# Nanobody mutations against Capnocytophaga nucleoid-associated protein C8P65_10292

The surface this nanobody covered on the Capnocytophaga nucleoid-associated protein C8P65_10292 was mostly helical, with loops alongside. It was rich in aspartate and glutamate, interspersed with hydrophobic side chains.

Target sequence: MFGNMMDMMGKLQEIKQKTDEAKEQLSNVLLEESTADGSVKVTITANREIKSISISDTLLEDKEALEDFLILTLNKAIAKATEKNEATLAAVAKQGLPFNF

Starting nanobody: EVQLVESGGGLVQPGGSLRLSCAASGFTFSDYFMSWVRQAPGKGLEWIGRIGLRGSTKYNPSLKSLVTISRDNSKNTLYLQMNSLRAEDTATYYCARHKFPYSPNPYSPGAYDYWGQGTTVTVSS

Predicted complex (target, then binder):
């Protein structure tokens, strides 16, 4: 018999539950990115849901500049959210499941 | 520190072509709009055009058919291609970095926060 199999399954279930709880809580983690002057500001969750975009009136006068700065800021926000998401979930996964192959 | 260094100037015959380069360092080049500006001897500054982060361009209408601006963000380099050059194109050519906050007017006071030293183009027979 593989020893302590029931204890191992209990630990696996606990890790799954903590991971699921962390995924739900990541939607409550707000992150912000902006252009250097704040003319575009983006708020995003750590689950990559965009909550708000703020755009200065000055950028409305130049559609191409608006598009460029919006893309830059959104991509930075998505990268920041992804980093937070992955770090959080990786930390939870490490606590109870040593995988040595 | 921010540095902009133009190169590629020199003597060219009328009708000829020339490509200028601007090597950028000390900042995240891909985050900034860039412009080319020239100054003919004894004259004021003349805006040539600008290029956005993803390569979209706007040109001075009087020069639009003669110039092409491009950038290579992997090399931190801005380019100006000039064709069908005329004697009136003799000037010092500068690259300039647009400052924050961005201004759509290329002649607004303080539109640029850093300039290169310039490269001189002479168009002569």
């Amino acid at each position: 018999m593989f020893g302590n199999m029931m204890d191992m399954m209990g630990k696996l279930q606990e890790i799954k539950q903590k991971t699921d709880e962390a995924k739900e809580q990541l939607s409550n983690v707000l992150l912000e990115e902006s252009t250097a002057d704040g003319s575009v500001k983006v708020t995003i969750t750590a689950n990559r849901e965009i909550k708000s975009i703020s755009i200065s009136d000055t950028l409305l006068e130049d559609k191409e500049a608006l598009e460029d700065f919006l893309i830059l800021t959104l991509n930075k926000a998505i990268a920041k959210a992804t980093e937070k998401n992955e770090a959080t979930l990786a930390a939870v996964a490490k606590q109870g499941l040593p995988f040595n192959f | 520190e921010v540095q902009l260094v133009e190169s590629g100037g020199g003597l060219v015959q009328p009708g000829g072509s020339l490509r200028l380069s601007c090597a950028a360092s000390g900042f995240t080049f891909s985050d900034y709009f860039m412009s080319w500006v020239r100054q003919a001897p004894g004259k004021g500054l003349e805006w040539i055009g600008r290029i956005g982060l993803r390569g979209s361009t706007k040109y001075n209408p009087s020069l639009k058919s003669l110039v092409t601006i491009s950038r290579d963000n992997s090399k931190n380099t801005l380019y100006l291609q000039m064709n069908s050059l005329r004697a009136e194109d003799t000037a010092t050519y500068y690259c300039a970095r647009h400052k924050f906050p961005y201004s759509p007017n290329p002649y607004s006071p303080g539109a640029y926060d850093y300039w290169g030293q310039g490269t001189t183009v002479t168009v002569s027979s």

All structures and outcomes here were computed by a prediction model, and no binding was measured. Residues are numbered sequentially along each chain, not by an antibody scheme. Every mutation was in the nanobody, and each candidate was compared with the parent sequence, meaning the best design up to that point.

1. Arg54→Lys changed a CDR2 residue that formed salt bridges with target Glu67 and Asp68 and lay against Ile71. Computed binding went down. The model could not place the candidate reliably, but the charge was conserved, so arginine's reach or its broad guanidinium group probably contributed something lysine lacked.

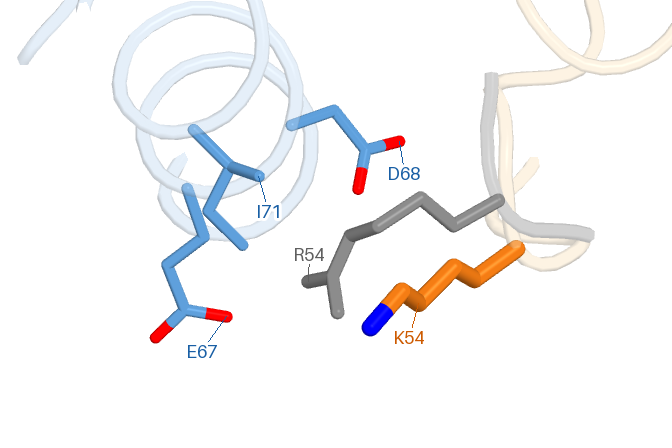
Arg54→Lys with target Glu67, Asp68 and Ile71, showing the old side chain in gray, the new one in orange and target residues in blue. Throughout, dashed lines are the polar contacts of just the one model drawn; the text goes by what most predictions agree on, which may be fewer bonds.

2. Phe33→Lys was combined with Ser56→Leu. In CDR1, Phe33 rested on target Ala65, Asp68 and Phe69, while Ser56 in CDR2 only grazed target Glu64 and Asp68. The candidate was predicted to bind worse. No dependable complex emerged. Losing the aromatic ring was a plausible cause, though the leucine may have contributed.

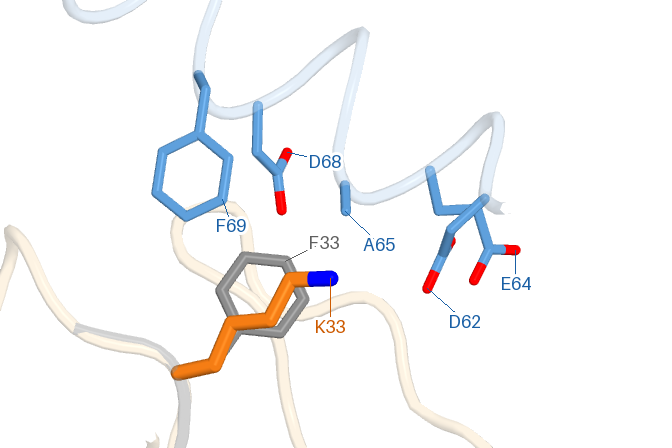
Phe33→Lys overlaid on the parent's pose, near target Ala65, Asp68 and Phe69.

3. Arg54→Thr and Phe100→Leu replaced the salt-bridging arginine and a CDR3 ring that touched target Ala36, Asp37 and Phe69. Computed binding was about the same, and the parent sequence stayed. Thr54 hydrogen-bonded to target Asp68 and reached Leu72, while Leu100 kept only target Asp37. New hydrogen bonds may have offset the lost salt bridges, which included those from binder Asp31 to target Lys76 and binder Arg50 to target Glu64.

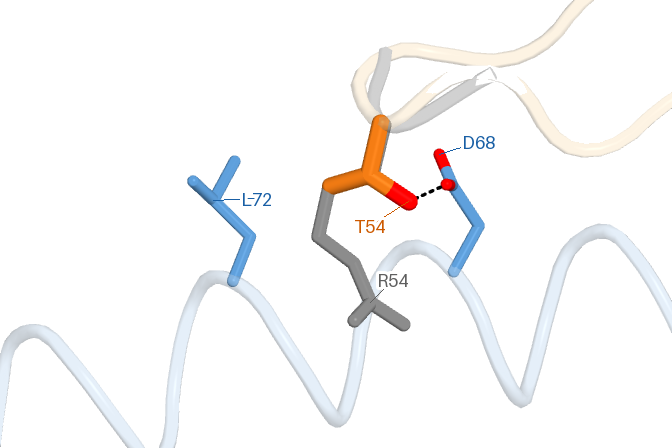
Arg54→Thr with target Asp68 and Leu72, the parent overlaid on the new pose.

4. Phe33→Leu and Leu53→Asn altered residues that both contacted target Asp68 and Phe69. Leu53, in CDR2, also met target Leu72. The pair was expected to reduce affinity. The binding mode was uncertain, but a smaller side chain and a polar one would probably cover this hydrophobic patch less well.

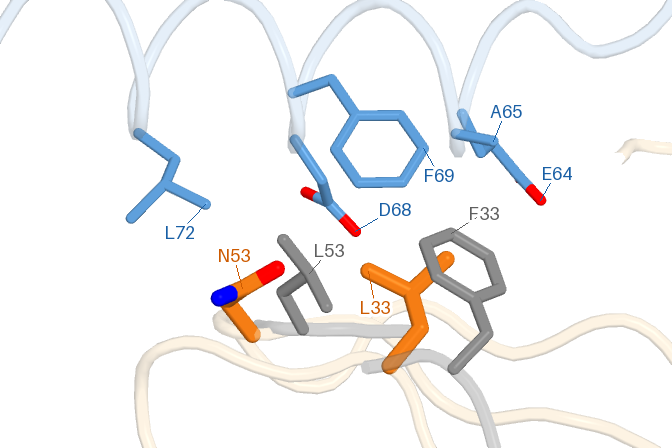
Phe33→Leu and Leu53→Asn with target Ala65, Asp68, Phe69 and Leu72.

5. Ser56→Arg lengthened a side chain that scarcely reached target Glu64 and Asp68. Computed binding went up, and this became the parent sequence. Arg56 lay along target Glu64 and formed salt bridges with Glu67 and Asp68. A long, positive side chain apparently spanned the gap to this acidic cluster.

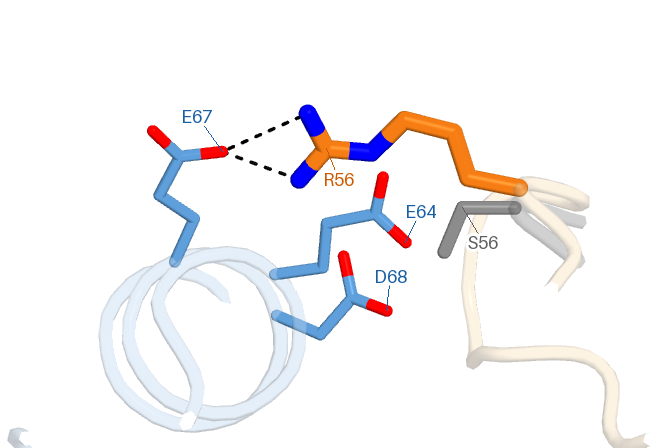
Ser56→Arg with target Glu64, Glu67 and Asp68.

6. Leu53→Ile came with Tyr102→Pro. Leu53 sat against target Asp68, Phe69 and Leu72, while Tyr102 in CDR3 hydrogen-bonded to target Asp62 and touched Ala65 and Phe69. The model predicted worse binding. Ile53 kept leucine's contacts, whereas Pro102 lost target Asp62, making proline the likelier cause, although it was not tested alone.

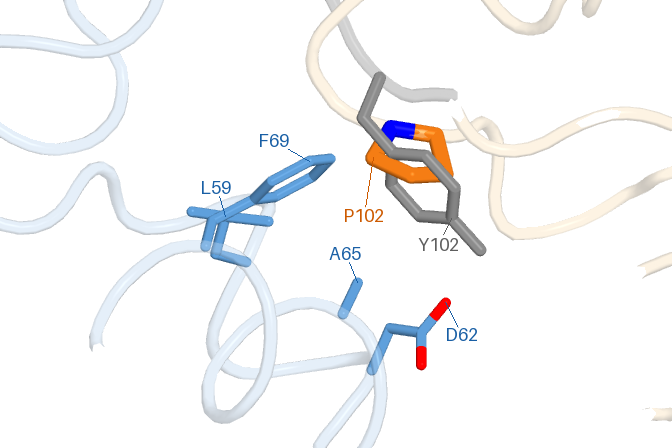
Tyr102→Pro with target Leu59, Asp62, Ala65 and Phe69.

7. Arg56→Ser and Pro104→Tyr changed the arginine at the acidic cluster and a CDR3 proline touching target Thr58. Together they were expected to reduce affinity. Ser56 made no salt bridges, Tyr104 merely brushed target Glu61, and binder Phe100 lost target Ala36. Given candidate 5, the serine probably explained at least part of the decline.

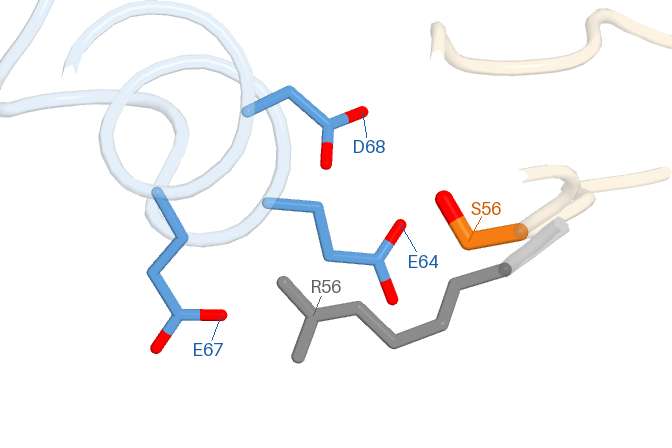
Arg56→Ser with target Glu64, Glu67 and Asp68.

8. Phe33→Tyr added a hydroxyl to the ring over target Ala65, Asp68 and Phe69, and Arg54→Thr replaced a partner of target Glu67, Asp68 and Ile71. Computed binding fell. Tyr33 gained a hydrogen bond to target Asp68, but Thr54 made little contact, and binder Arg50 lost its salt bridge to target Asp62. The losses may have outweighed the gain, though threonine had been tolerated in candidate 3.

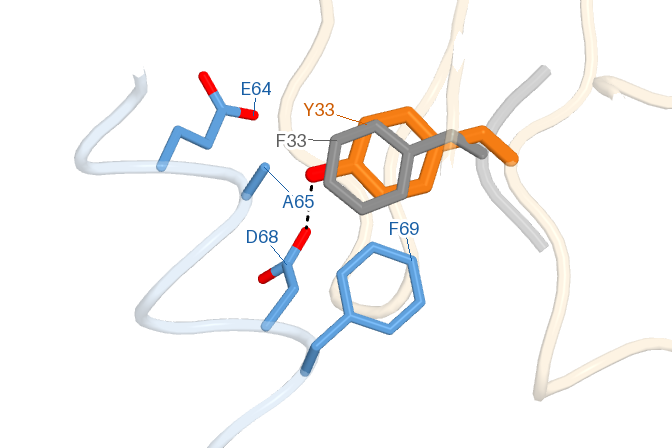
Phe33→Tyr with target Glu64, Ala65, Asp68 and Phe69.

9. Arg50→Ser shortened a CDR2 residue that formed salt bridges with target Asp62 and Glu64. This candidate was predicted to bind far worse. Its position on the target was unresolved, but a short, neutral serine presumably could not replace those charge pairs.

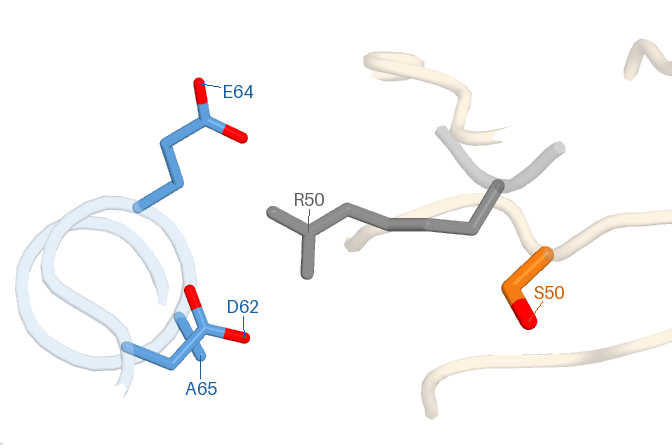
Arg50→Ser with target Asp62, Glu64 and Ala65.

10. Leu53→Phe put a ring where leucine contacted target Phe69 and Leu72 and made a backbone hydrogen bond to Asp68. The mutation was expected to reduce affinity. There was no trustworthy arrangement to inspect. Since both residues are hydrophobic, size or shape was the likely problem.

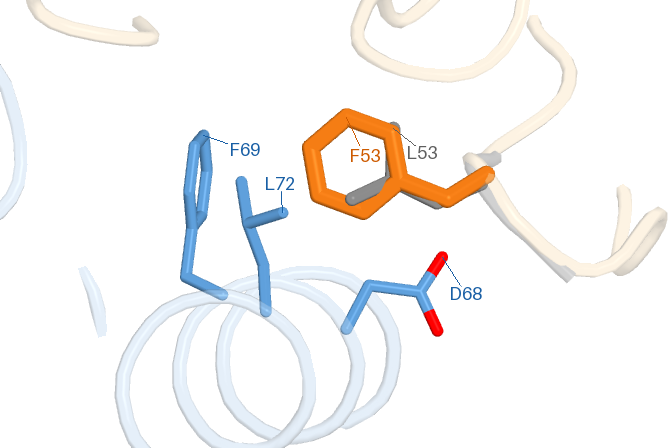
Leu53→Phe with target Asp68, Phe69 and Leu72.

11. Phe33→Trp and Arg54→Tyr replaced the ring on target Ala65, Asp68 and Phe69 and the arginine paired with target Glu67 and Asp68. The candidate was predicted to bind better, and both mutations entered the parent sequence. Trp33 kept the ring's contacts, reached target Glu64 and hydrogen-bonded to Asp68. Tyr54 lay against target Asp68 and Ile71 and hydrogen-bonded to the Leu72 backbone. These gains apparently outweighed the lost interactions, including binder Arg50 with target Asp62 and binder Tyr102 with target Phe69. Neither mutation could be credited alone.

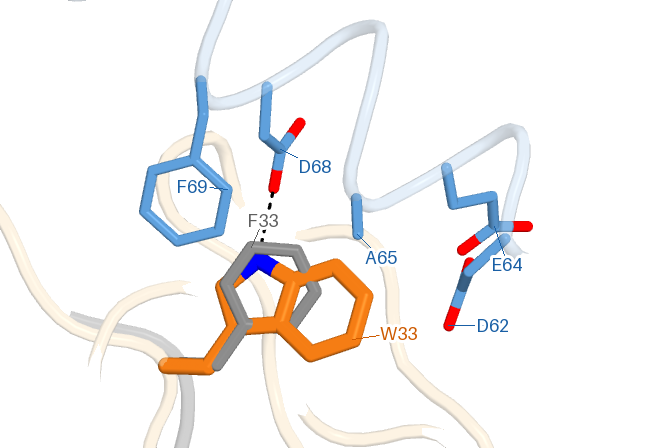
Phe33→Trp with target Glu64, Ala65, Asp68 and Phe69.

12. Tyr54→Asn and Pro101→Trp changed the tyrosine at target Asp68, Ile71 and Leu72 and a CDR3 proline against target Asp37 and Ser39. Computed binding dropped sharply. Asn54 kept only faint contact, while Trp101 made a backbone hydrogen bond to target Asp37 but lost Ser39. Removing the tyrosine ring, loosening the loop, or both could have been responsible.

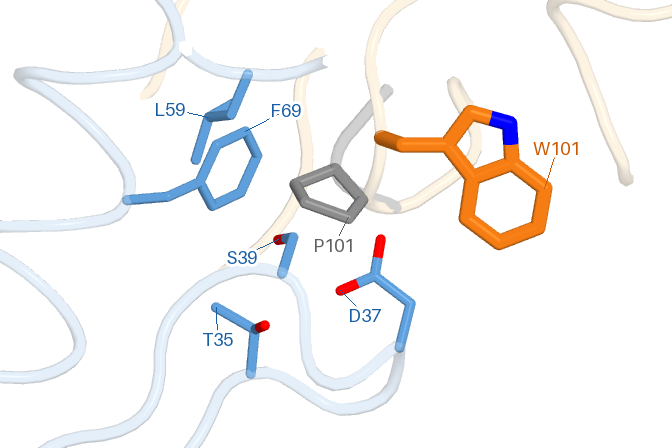
Pro101→Trp with target Thr35, Asp37, Ser39, Leu59 and Phe69.

13. Arg50→Lys kept the positive charge of a residue now paired with target Glu64. Predicted affinity was reduced. Lys50 paired with target Asp62 instead, and binder Tyr102 and Pro104 gained contacts. The contacts did not clearly explain the decline, though the Glu64 pairing may have been the more valuable one.

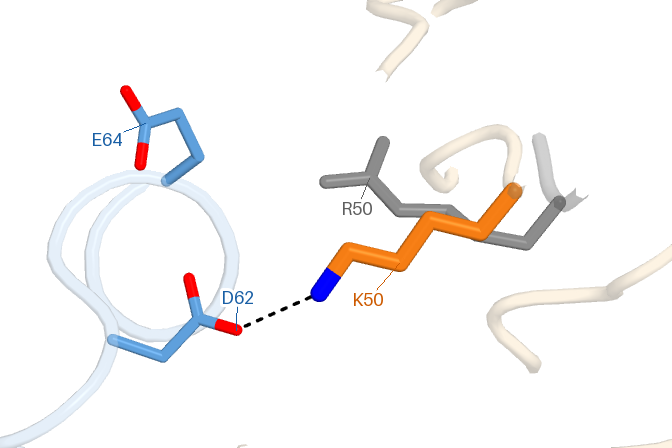
Arg50→Lys with target Asp62 and Glu64.

14. Asp31→Glu accompanied Tyr102→His. In CDR1, Asp31 touched target Leu72 and formed a salt bridge with Lys76, while Tyr102 by now only skimmed target Thr58. The pair was expected to enhance affinity and was carried forward. Glu31 kept the same partners, His102 settled against target Leu59 and Ala65 with a hydrogen bond to Asp62, and binder Arg56 gained a salt bridge to target Glu64. The smaller ring may have fitted better, but its effect was not isolated.

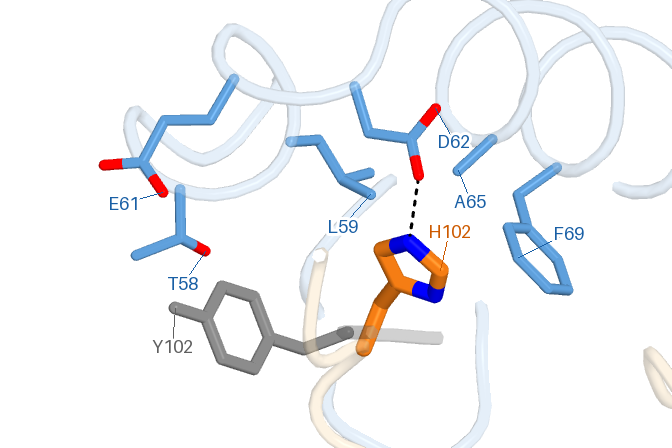
Tyr102→His with target Thr58, Leu59, Asp62 and Ala65.

15. Phe100→Leu exchanged the ring contacting target Asp37 and Phe69 for a branched side chain. Predicted affinity was essentially unchanged, so the parent sequence kept phenylalanine. Leu100 touched the same residues, suggesting that aromaticity was unnecessary here.

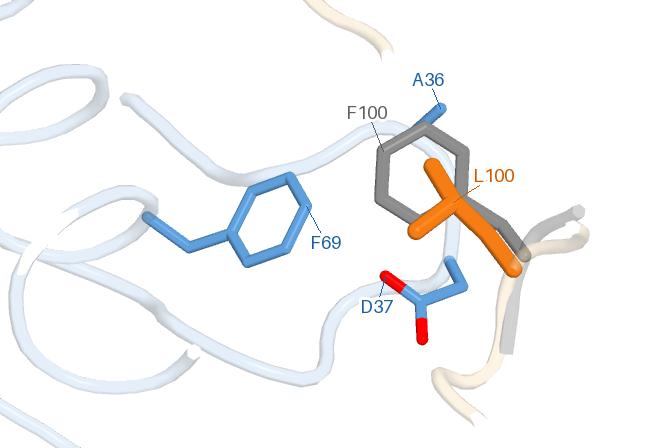
Phe100→Leu with target Ala36, Asp37 and Phe69.

16. Glu31→Leu and Leu53→Tyr replaced the partner of target Lys76 and the leucine against target Asp68, Phe69 and Leu72. Much worse binding was predicted. The model found no convincing placement. Leucine could not form the salt bridge, and tyrosine may have crowded position 53, consistent with candidate 10.

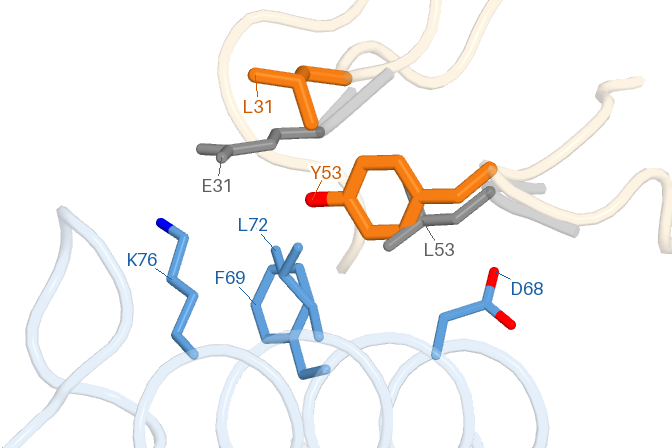
Glu31→Leu and Leu53→Tyr with target Asp68, Phe69, Leu72 and Lys76.

17. Pro101→Ala changed a residue now in only light contact with target Asp37. Computed binding went down. Ala101 gained a backbone hydrogen bond to that aspartate, but binder Phe100 lost target Phe69, His102 lost its hydrogen bond to target Asp62, and Arg56 lost its salt bridge to target Glu64. Proline's rigidity probably helped position its neighbors.

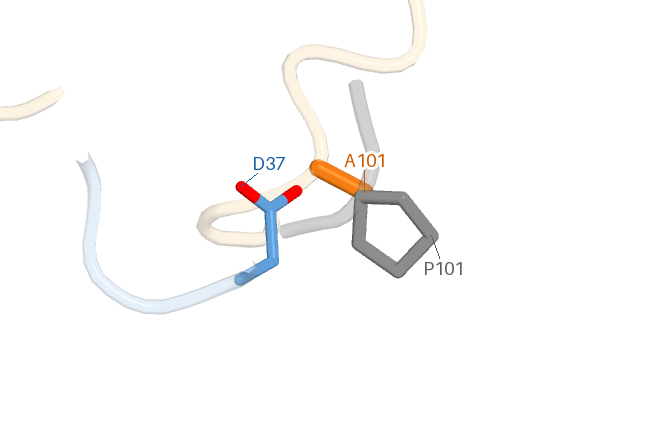
Pro101→Ala with target Asp37.

18. Arg50→Lys and Tyr54→Asp altered the partner of target Glu64 and the ring against target Asp68 and Ile71. They were expected to reduce affinity greatly. The contacts could not be modelled with confidence. Lysine alone had been unfavorable, and aspartate probably added repulsion from target Asp68 while giving up the ring's packing.

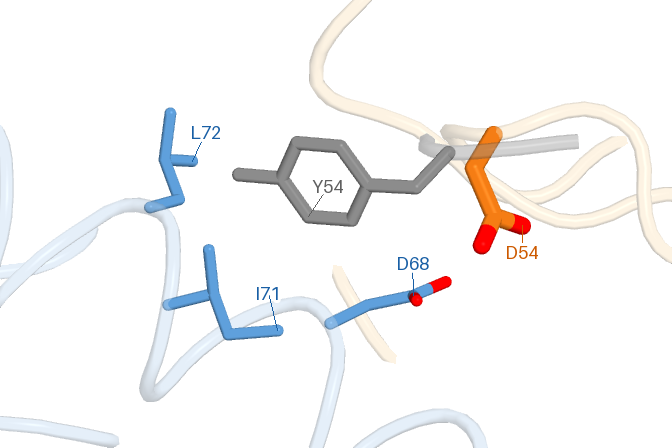
Tyr54→Asp with target Asp68, Ile71 and Leu72.

The best design was candidate 14, carrying Asp31→Glu, Phe33→Trp, Arg54→Tyr, Ser56→Arg and Tyr102→His. It was predicted to bind far better than the start, with a confidently modelled interface.

Final nanobody: EVQLVESGGGLVQPGGSLRLSCAASGFTFSEYWMSWVRQAPGKGLEWIGRIGLYGRTKYNPSLKSLVTISRDNSKNTLYLQMNSLRAEDTATYYCARHKFPHSPNPYSPGAYDYWGQGTTVTVSS

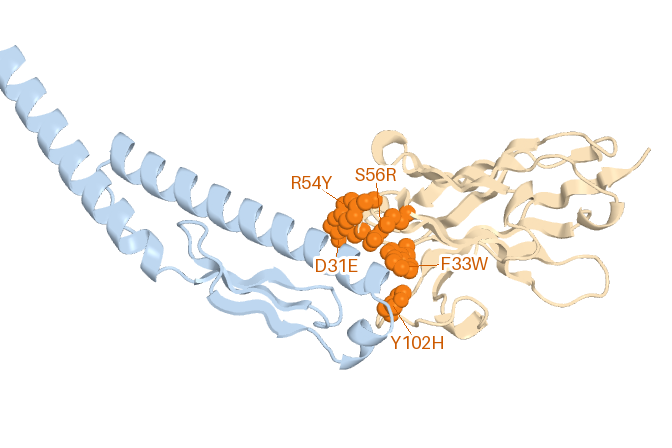
The final complex, with the target pale blue, the nanobody pale orange and side chains that differ from the start as orange spheres.

Against this target, the predictions favored arginines at binder positions 50 and 56, facing the acidic cluster of target Glu64, Glu67 and Asp68. Beside them, they favored aromatic residues able to hydrogen-bond, with binder Trp33 and Tyr54 as a pair, and a compact Leu53 against target Phe69 and Leu72. Binder Glu31 opposite target Lys76 and His102 beside target Asp62 were likewise supported only together. In CDR3, proline was preferred to alanine at 101, while 100 accepted phenylalanine or leucine.

The clearest things to avoid in the binder, from the single-mutation predictions, were serine or even lysine at 50, phenylalanine at 53 and lysine at 54. Nonaromatic residues at 33 and asparagine or aspartate at 54 also looked unfavorable, but they appeared only alongside other mutations.